Changing a nanobody against YoeB

A phenylalanine on a strand of the endoribonuclease YoeB from Pleurocapsales marked the site, beside helices carrying both hydrophobic and charged side chains. All structures and binding effects here were predicted, and however plausible, none was measured.

Target: MSRAVVFDRQFRDDLRWWFRKDKKISDRILNLVEATIADPFTGIGKPEHLKYFPGSRWSRRINQEHRLVYQVSDHKIVFLQCRYHY

Starting nanobody: QVQLQESGGGLVQAGGSLRLTCALSERTSGILELGWFRQPPGKEREFVASLLSRLGRTHYTDSVKGRFTISRDNAENTLYLQMNSLKTEDTAVYYCAAGIVLPDSDPGDYDYWGQGTQVTVSS

Backbone model:
């Protein structure tokens, strides 16, 4: 049974900002989202567990300055943001 | 700039079917979410269905689940809403919409809207 997918308000605002600013980066973010849904722990963007944060929070690299940040549970993946670096 | 145009509305008896069509002005394969909303008489606009076409995911409001089907024809650049087993409470103006990311049902997250098509379901 696949996990439910949730896009948080901040993630949606970030992606909308990227779409206006640089469509190539928004396309890369969507590739990372697809990869995360397929397997949240492996794949492109060097998935990394952010152990200083509560829960199962992970990141994937968009580029040097920006990260896709998401949270994984048994039942869902929540995409939290795709702008800036934690 | 994407422009959207709905068609296929009309008067139908309860239990009947309609297929709404939304023509998009240009290829929109890069748009993340296509959706349908409706505004019943005297009520606020409410979510009906969405298609996150890049990820192949659909979402329906509970009251239409199993009766309505959202779909897309990439060759015709067209979004559809197949409405079966229509009820009088489905009476509304139906809008198609397009946006960047819409996993939930918030109309504020959709960037482009059609002008609407009236669906009236009589008992």
């Amino acid at each position: 049974m696949s996990r439910a997918v949730v896009f948080d308000r901040q993630f949606r605002d970030d992606l909308r900002w990227w779409f206006r600013k640089d469509k190539k980066i928004s396309d890369r973010i969507l590739n990372l989202v697809e990869a995360t849904i397929a397997d949240p722990f492996t794949g492109i963007g060097k998935p990394e567990h952010l152990k200083y944060f509560p829960g199962s929070r992970w990141s994937r690299r968009i580029n040097q300055e920006h990260r896709l940040v998401y949270q994984v549970s048994d039942h869902k993946i929540v995409f939290l943001q795709c702008r800036y670096h934690y | 700039q994407v422009q959207l145009q709905e068609s296929g509305g009309g008067l139908v008896q309860a239990g009947g079917s309609l297929r709404l069509t939304c023509a998009l002005s240009e290829r929109t394969s890069g748009i993340l979410e296509l959706g349908w909303f409706r505004q019943p008489p005297g009520k606020e606009r409410e979510f009906v269905a969405s298609l996150l076409s890049r990820l192949g995911r659909t979402h329906y409001t509970d009251s239409v689940k199993g009766r309505f089907t959202i779909s897309r024809d990439n060759a015709e650049n067209t979004l559809y809403l197949q409405m079966n087993s229509l009820k009088t409470e489905d009476t509304a103006v139906y809008y198609c919409a397009a946006g960047i990311v819409l996993p939930d049902s918030d109309p504020g997250d959709y960037d482009y809207w059609g002008q609407g098509t009236q669906v009236t379901v009589s008992s």

Numbering ran sequentially along each chain, without an antibody scheme. Each mutant was made from the best design so far, the incumbent, and compared with it.

The first mutant changed L to E at position 32 in CDR1 and R to Y at position 54 in CDR2. L32 had rested on target L15 and L30, while R54 had met target L30, hydrogen-bonded to N31 and formed salt bridges with D27 and E34. It was predicted to bind worse, and no reliable pose emerged. Putting a charge against leucines and removing salt bridges could both have hurt.

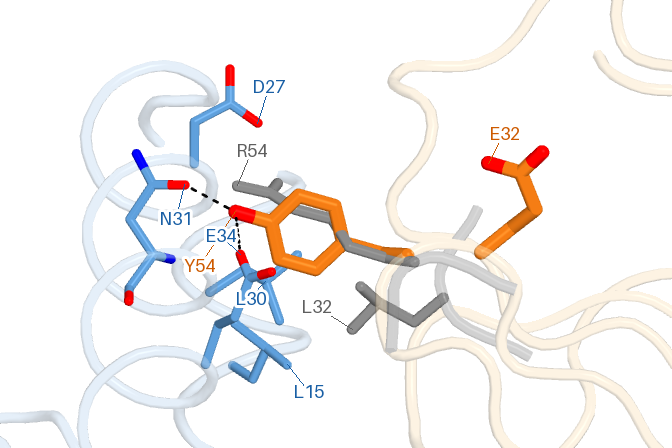
L32E and R54Y near target L15, D27, L30, N31 and E34, with old side chains gray, new ones orange and target residues blue. The close-ups each come from a single predicted structure, whose polar contacts are dashed; some don't hold up in repeat predictions, and the text doesn't count them.

Next came S to Y at position 29 in CDR1 and V to G at position 101 in CDR3. S29 had made no lasting contact, and V101 had grazed target R12 and L15. The pair was predicted to be advantageous and became the incumbent. Y29 found no stable partner, and G101 brushed target L15 and F19. Glycine may have eased the loop's fit, though this pair could not separate the two effects.

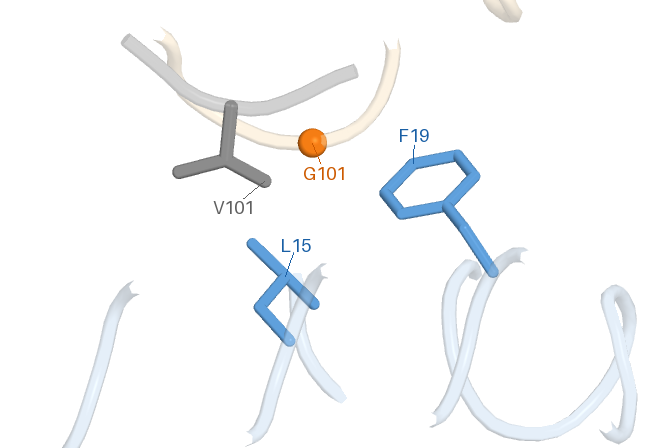
V101G near target L15 and F19, with the old binder laid onto the new pose.

Another mutant changed I to L at position 100 and G to L at position 101. I100 had lain against target R16, F19 and R20, and G101 had skimmed L15 and F19. Binding was predicted to be worse. L100 kept target R16 and F19 and L101 reached R12, but binder L102 lost its backbone hydrogen bond to target R12, perhaps because added bulk displaced the loop.

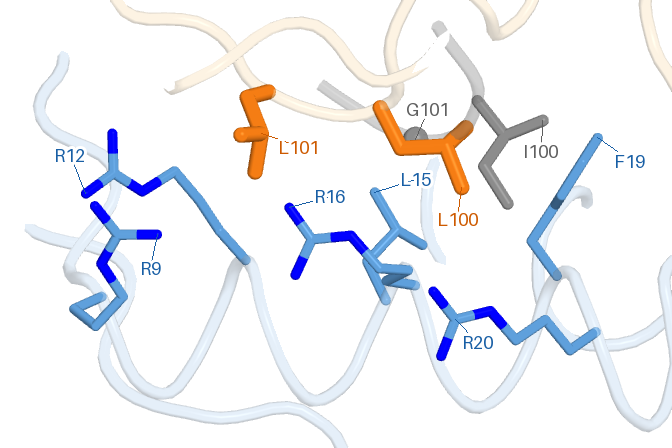
I100L and G101L near target R9, R12, L15, R16, F19 and R20.

L to G at position 102 removed a CDR3 side chain that had nestled among target F7, F11, L15 and L30. This was predicted to be damaging. The pose shifted, and glycine only grazed target F7 and R12. Binder L32 and L52 picked up hydrophobic contacts, apparently too little to replace an anchoring leucine.

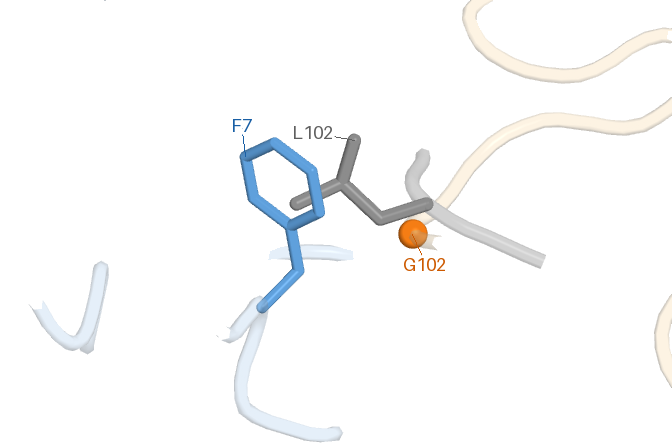
L102G near target F7, with the old binder laid onto the new pose.

R to K at position 57 in CDR2 came with G to I at position 101. R57 had leaned on target V5, and G101 had lightly touched L15 and F19. The mutant was predicted to bind worse and had no dependable pose. Crowding at 101 was a possible cause, though lysine could have contributed.

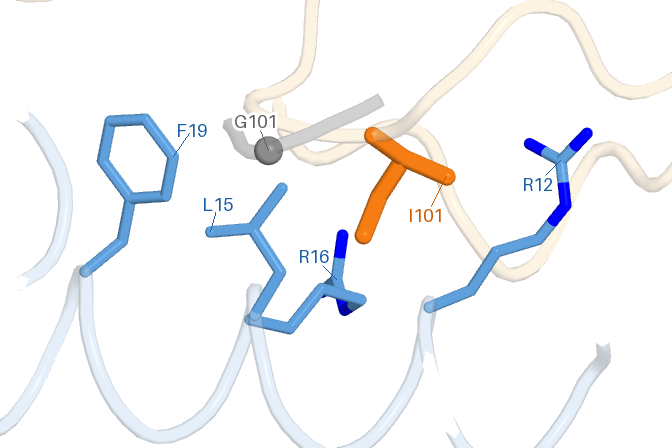
G101I near target R12, L15, R16 and F19, with the mutant laid onto the incumbent's pose.

G to P at position 30 in CDR1 accompanied L to I at position 55 in CDR2. G30 had brushed target F19, and L55 had covered F7. The changes were predicted to be damaging. P30 pressed on target F19 and I55 met I37 instead of F7, while binder L102 lost its hydrogen bond to target R12. Either a stiffer loop or weaker cover of F7 might have been responsible.

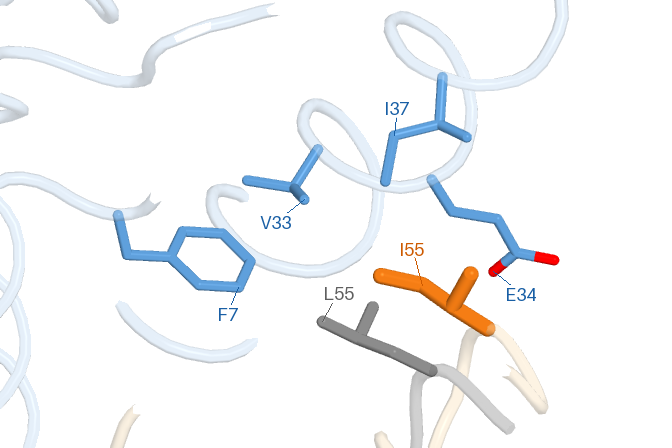
L55I near target F7, V33, E34 and I37.

Then came L to M at position 55, which had contacted target F7, and G to D at position 108 in CDR3, which had lacked a regular partner. Worse binding was predicted, with no trustworthy pose. Flexible methionine may have fitted less snugly, or aspartate may have disturbed CDR3.

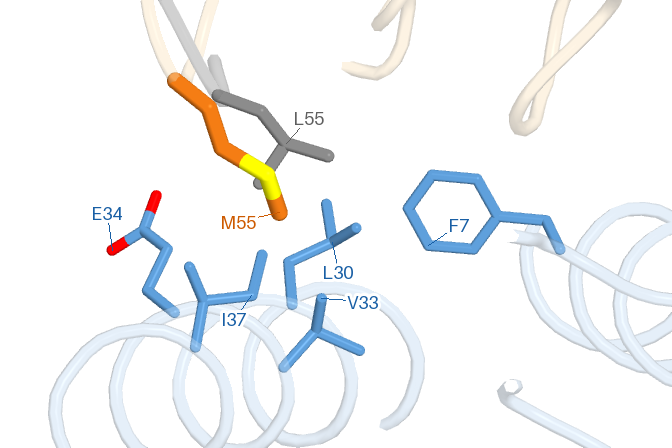
L55M near target F7, L30, V33, E34 and I37.

L to A at position 55, on its own, shortened the side chain lying on target F7. It was predicted to bind worse. No pose was convincing, suggesting that a methyl group was too small for this hydrophobic patch.

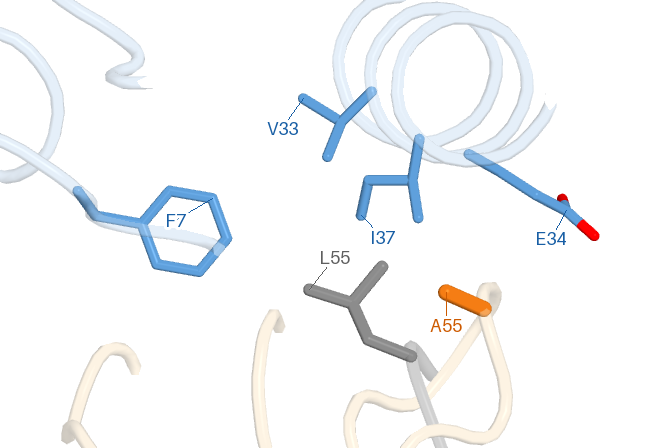
L55A near target F7, V33, E34 and I37.

I to T at position 31 in CDR1 was paired with P to R at position 103 in CDR3. The old residues had just reached target F19 and R12, respectively. The pair was predicted to be damaging and left the pose uncertain. Arginine beside target R12 may have been repelled, although either change could have altered a loop's shape.

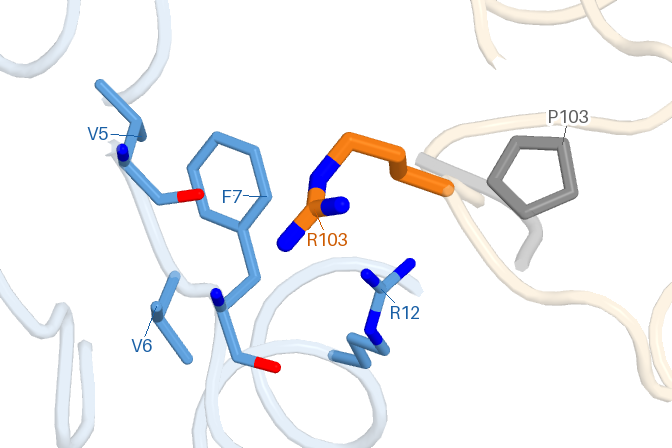
P103R near target V5, V6, F7 and R12, with the mutant laid onto the incumbent's pose.

Within CDR2, one mutant changed S to T at position 53 and R to I at position 57. S53 had held no consistent contact, and R57 had rested on target V5. Predicted to bind better, it became the incumbent. T53 also lacked a partner, I57 kept target V5, and binder L52 and L55 regained target F7 and E34, respectively. Isoleucine plausibly suited a valine neighbour better than a charged chain did, but neither change was tested alone.

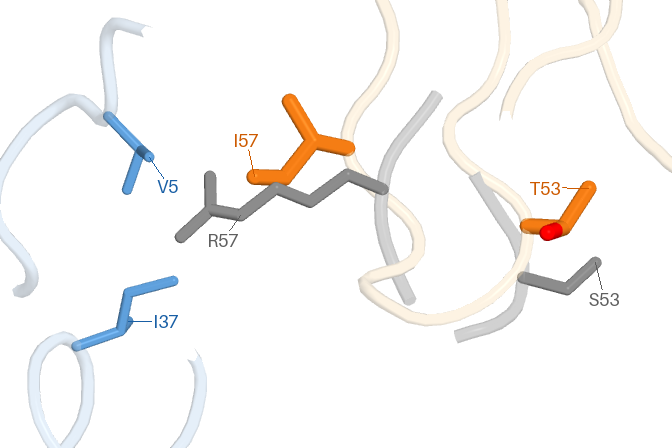
R57I and S53T near target V5 and I37.

D to T at position 111 in CDR3 replaced the partner in a salt bridge with target R16. Binding was predicted to be far worse. Threonine made no lasting contact, and binder Y29 lost the hold it had by then developed on target F19 and K23. The charge pair probably helped seat the whole nanobody.

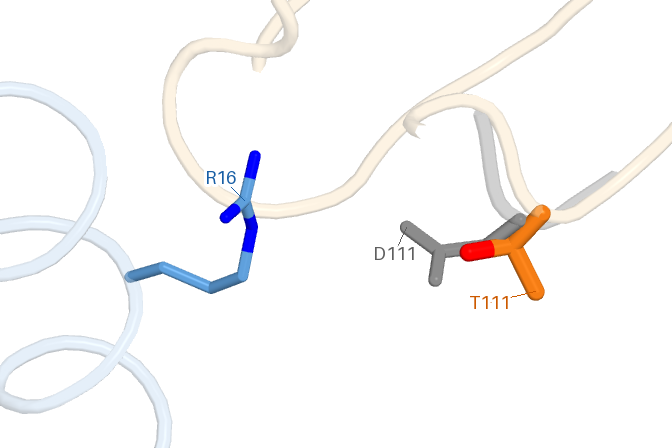
D111T near target R16.

L to G at position 32 came with R to L at position 54. L32 had touched target F19 and L30, and R54 had engaged L30, N31 and E34. The mutant was predicted to bind worse. Neither replacement kept a stable contact, and binder L55 left target F7. Lost packing and lost polar bonds were both likely costs.

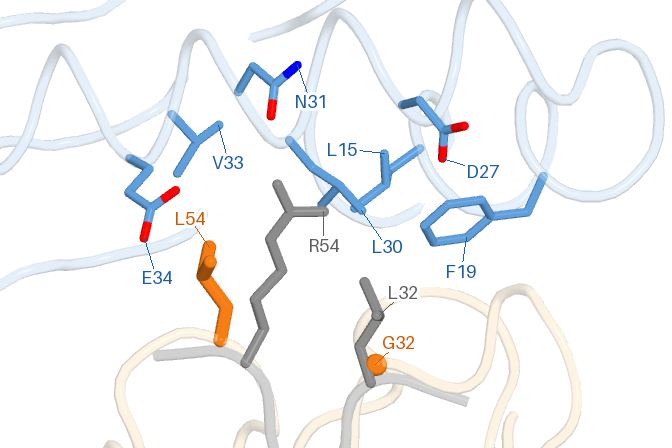
L32G and R54L near target L15, F19, D27, L30, N31, V33 and E34.

G to V at position 101 restored the starting residue where glycine had skimmed target L15 and F19. This was predicted to be highly damaging. Valine pressed on target R16, and despite gains elsewhere, binder I100 lost its backbone hydrogen bond to that arginine and binder D109 its salt bridge with target R9. This single change supported the idea that the loop needed glycine's small size or flexibility.

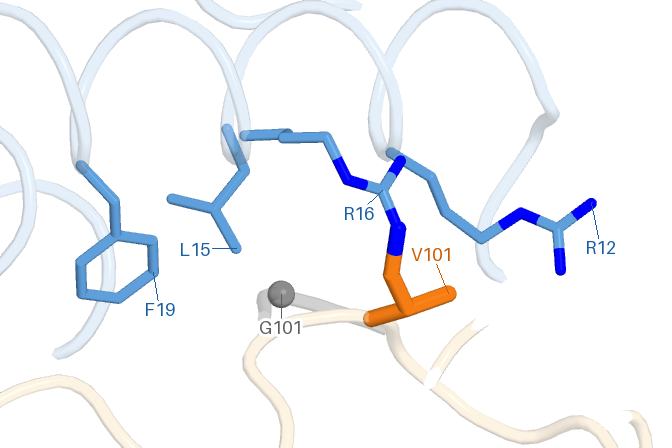
G101V near target R12, L15, R16 and F19.

I to W at position 100 was combined with D to I at position 104. I100 had contacted target F19 and hydrogen-bonded through its backbone to R16, and D104 had lain against R12. The prediction was for worse binding. I104 kept target R12, while W100 met F19 and K23 and lost the hydrogen bond. Binder Y29 lost both F19 and K23, so tryptophan may have displaced it.

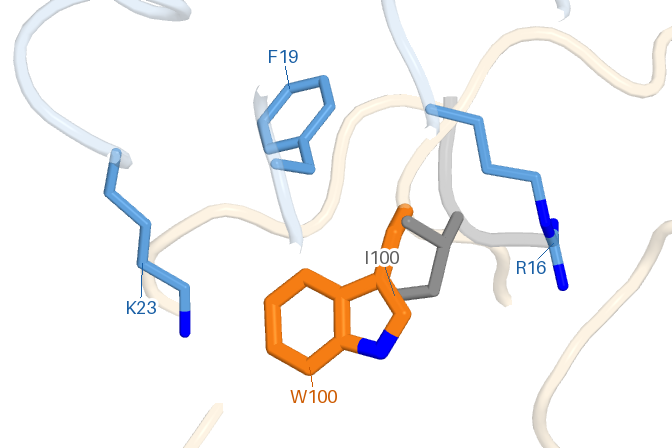
I100W near target R16, F19 and K23.

G to D at position 101 altered the light contact with target L15 and F19. The mutant was predicted to bind far worse, and no credible pose was found. Despite nearby target arginines, a carboxylate probably fitted poorly in this tight, partly hydrophobic spot.

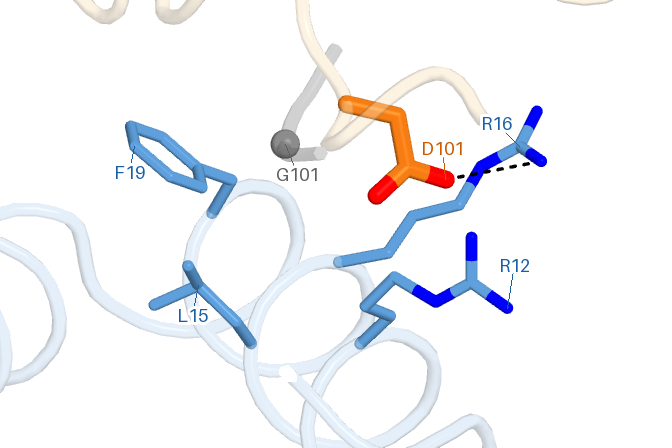
G101D near target R12, L15, R16 and F19.

L to F at position 55 changed a residue that had lain across target F7, E34 and I37. It was predicted to be advantageous and became the incumbent. F55 contacted target F7, V33 and E34, its broad ring probably filling the patch more fully.

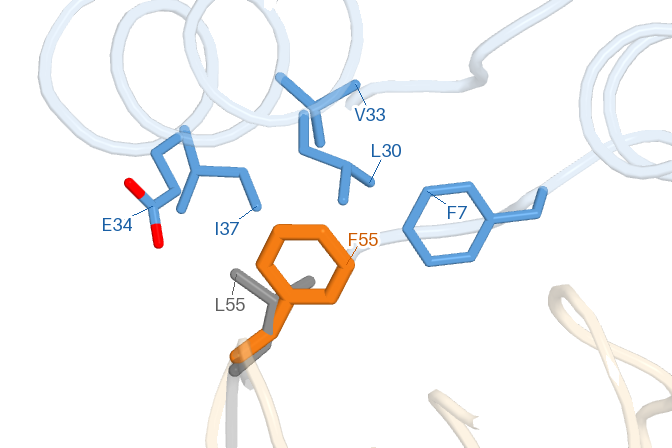
L55F near target F7, L30, V33, E34 and I37.

That mutant was the best overall, carrying Y29, T53, F55, I57 and G101. It was predicted to bind far better than the starting nanobody, with a confidently modelled interface.

Final nanobody: QVQLQESGGGLVQAGGSLRLTCALSERTYGILELGWFRQPPGKEREFVASLLTRFGITHYTDSVKGRFTISRDNAENTLYLQMNSLKTEDTAVYYCAAGIGLPDSDPGDYDYWGQGTQVTVSS

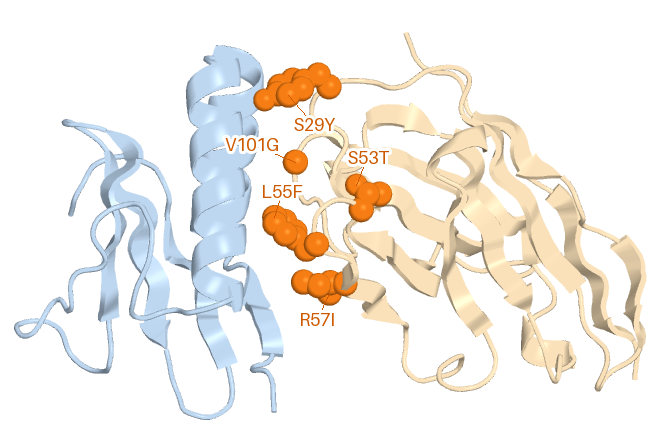
The final complex, with the target pale blue, the binder pale orange and side chains that differ from the start as orange spheres.

The predictions favored hydrophobic cover of target F7, with phenylalanine at binder position 55 and leucine at 102, which also reached target L15. Around this core they favored an acid at 111 for target R16, and glycine at 101. Less certainly, since these changed only in pairs, they favored binder Y29 along target F19, K23 and D27, leucine at 32 and isoleucine at 100 against target F19, arginine at 54 for target N31 and E34, and isoleucine at 57 on target V5. They argued against shrinking 55 or 102, neutralizing 111, and putting bulk or charge at 101.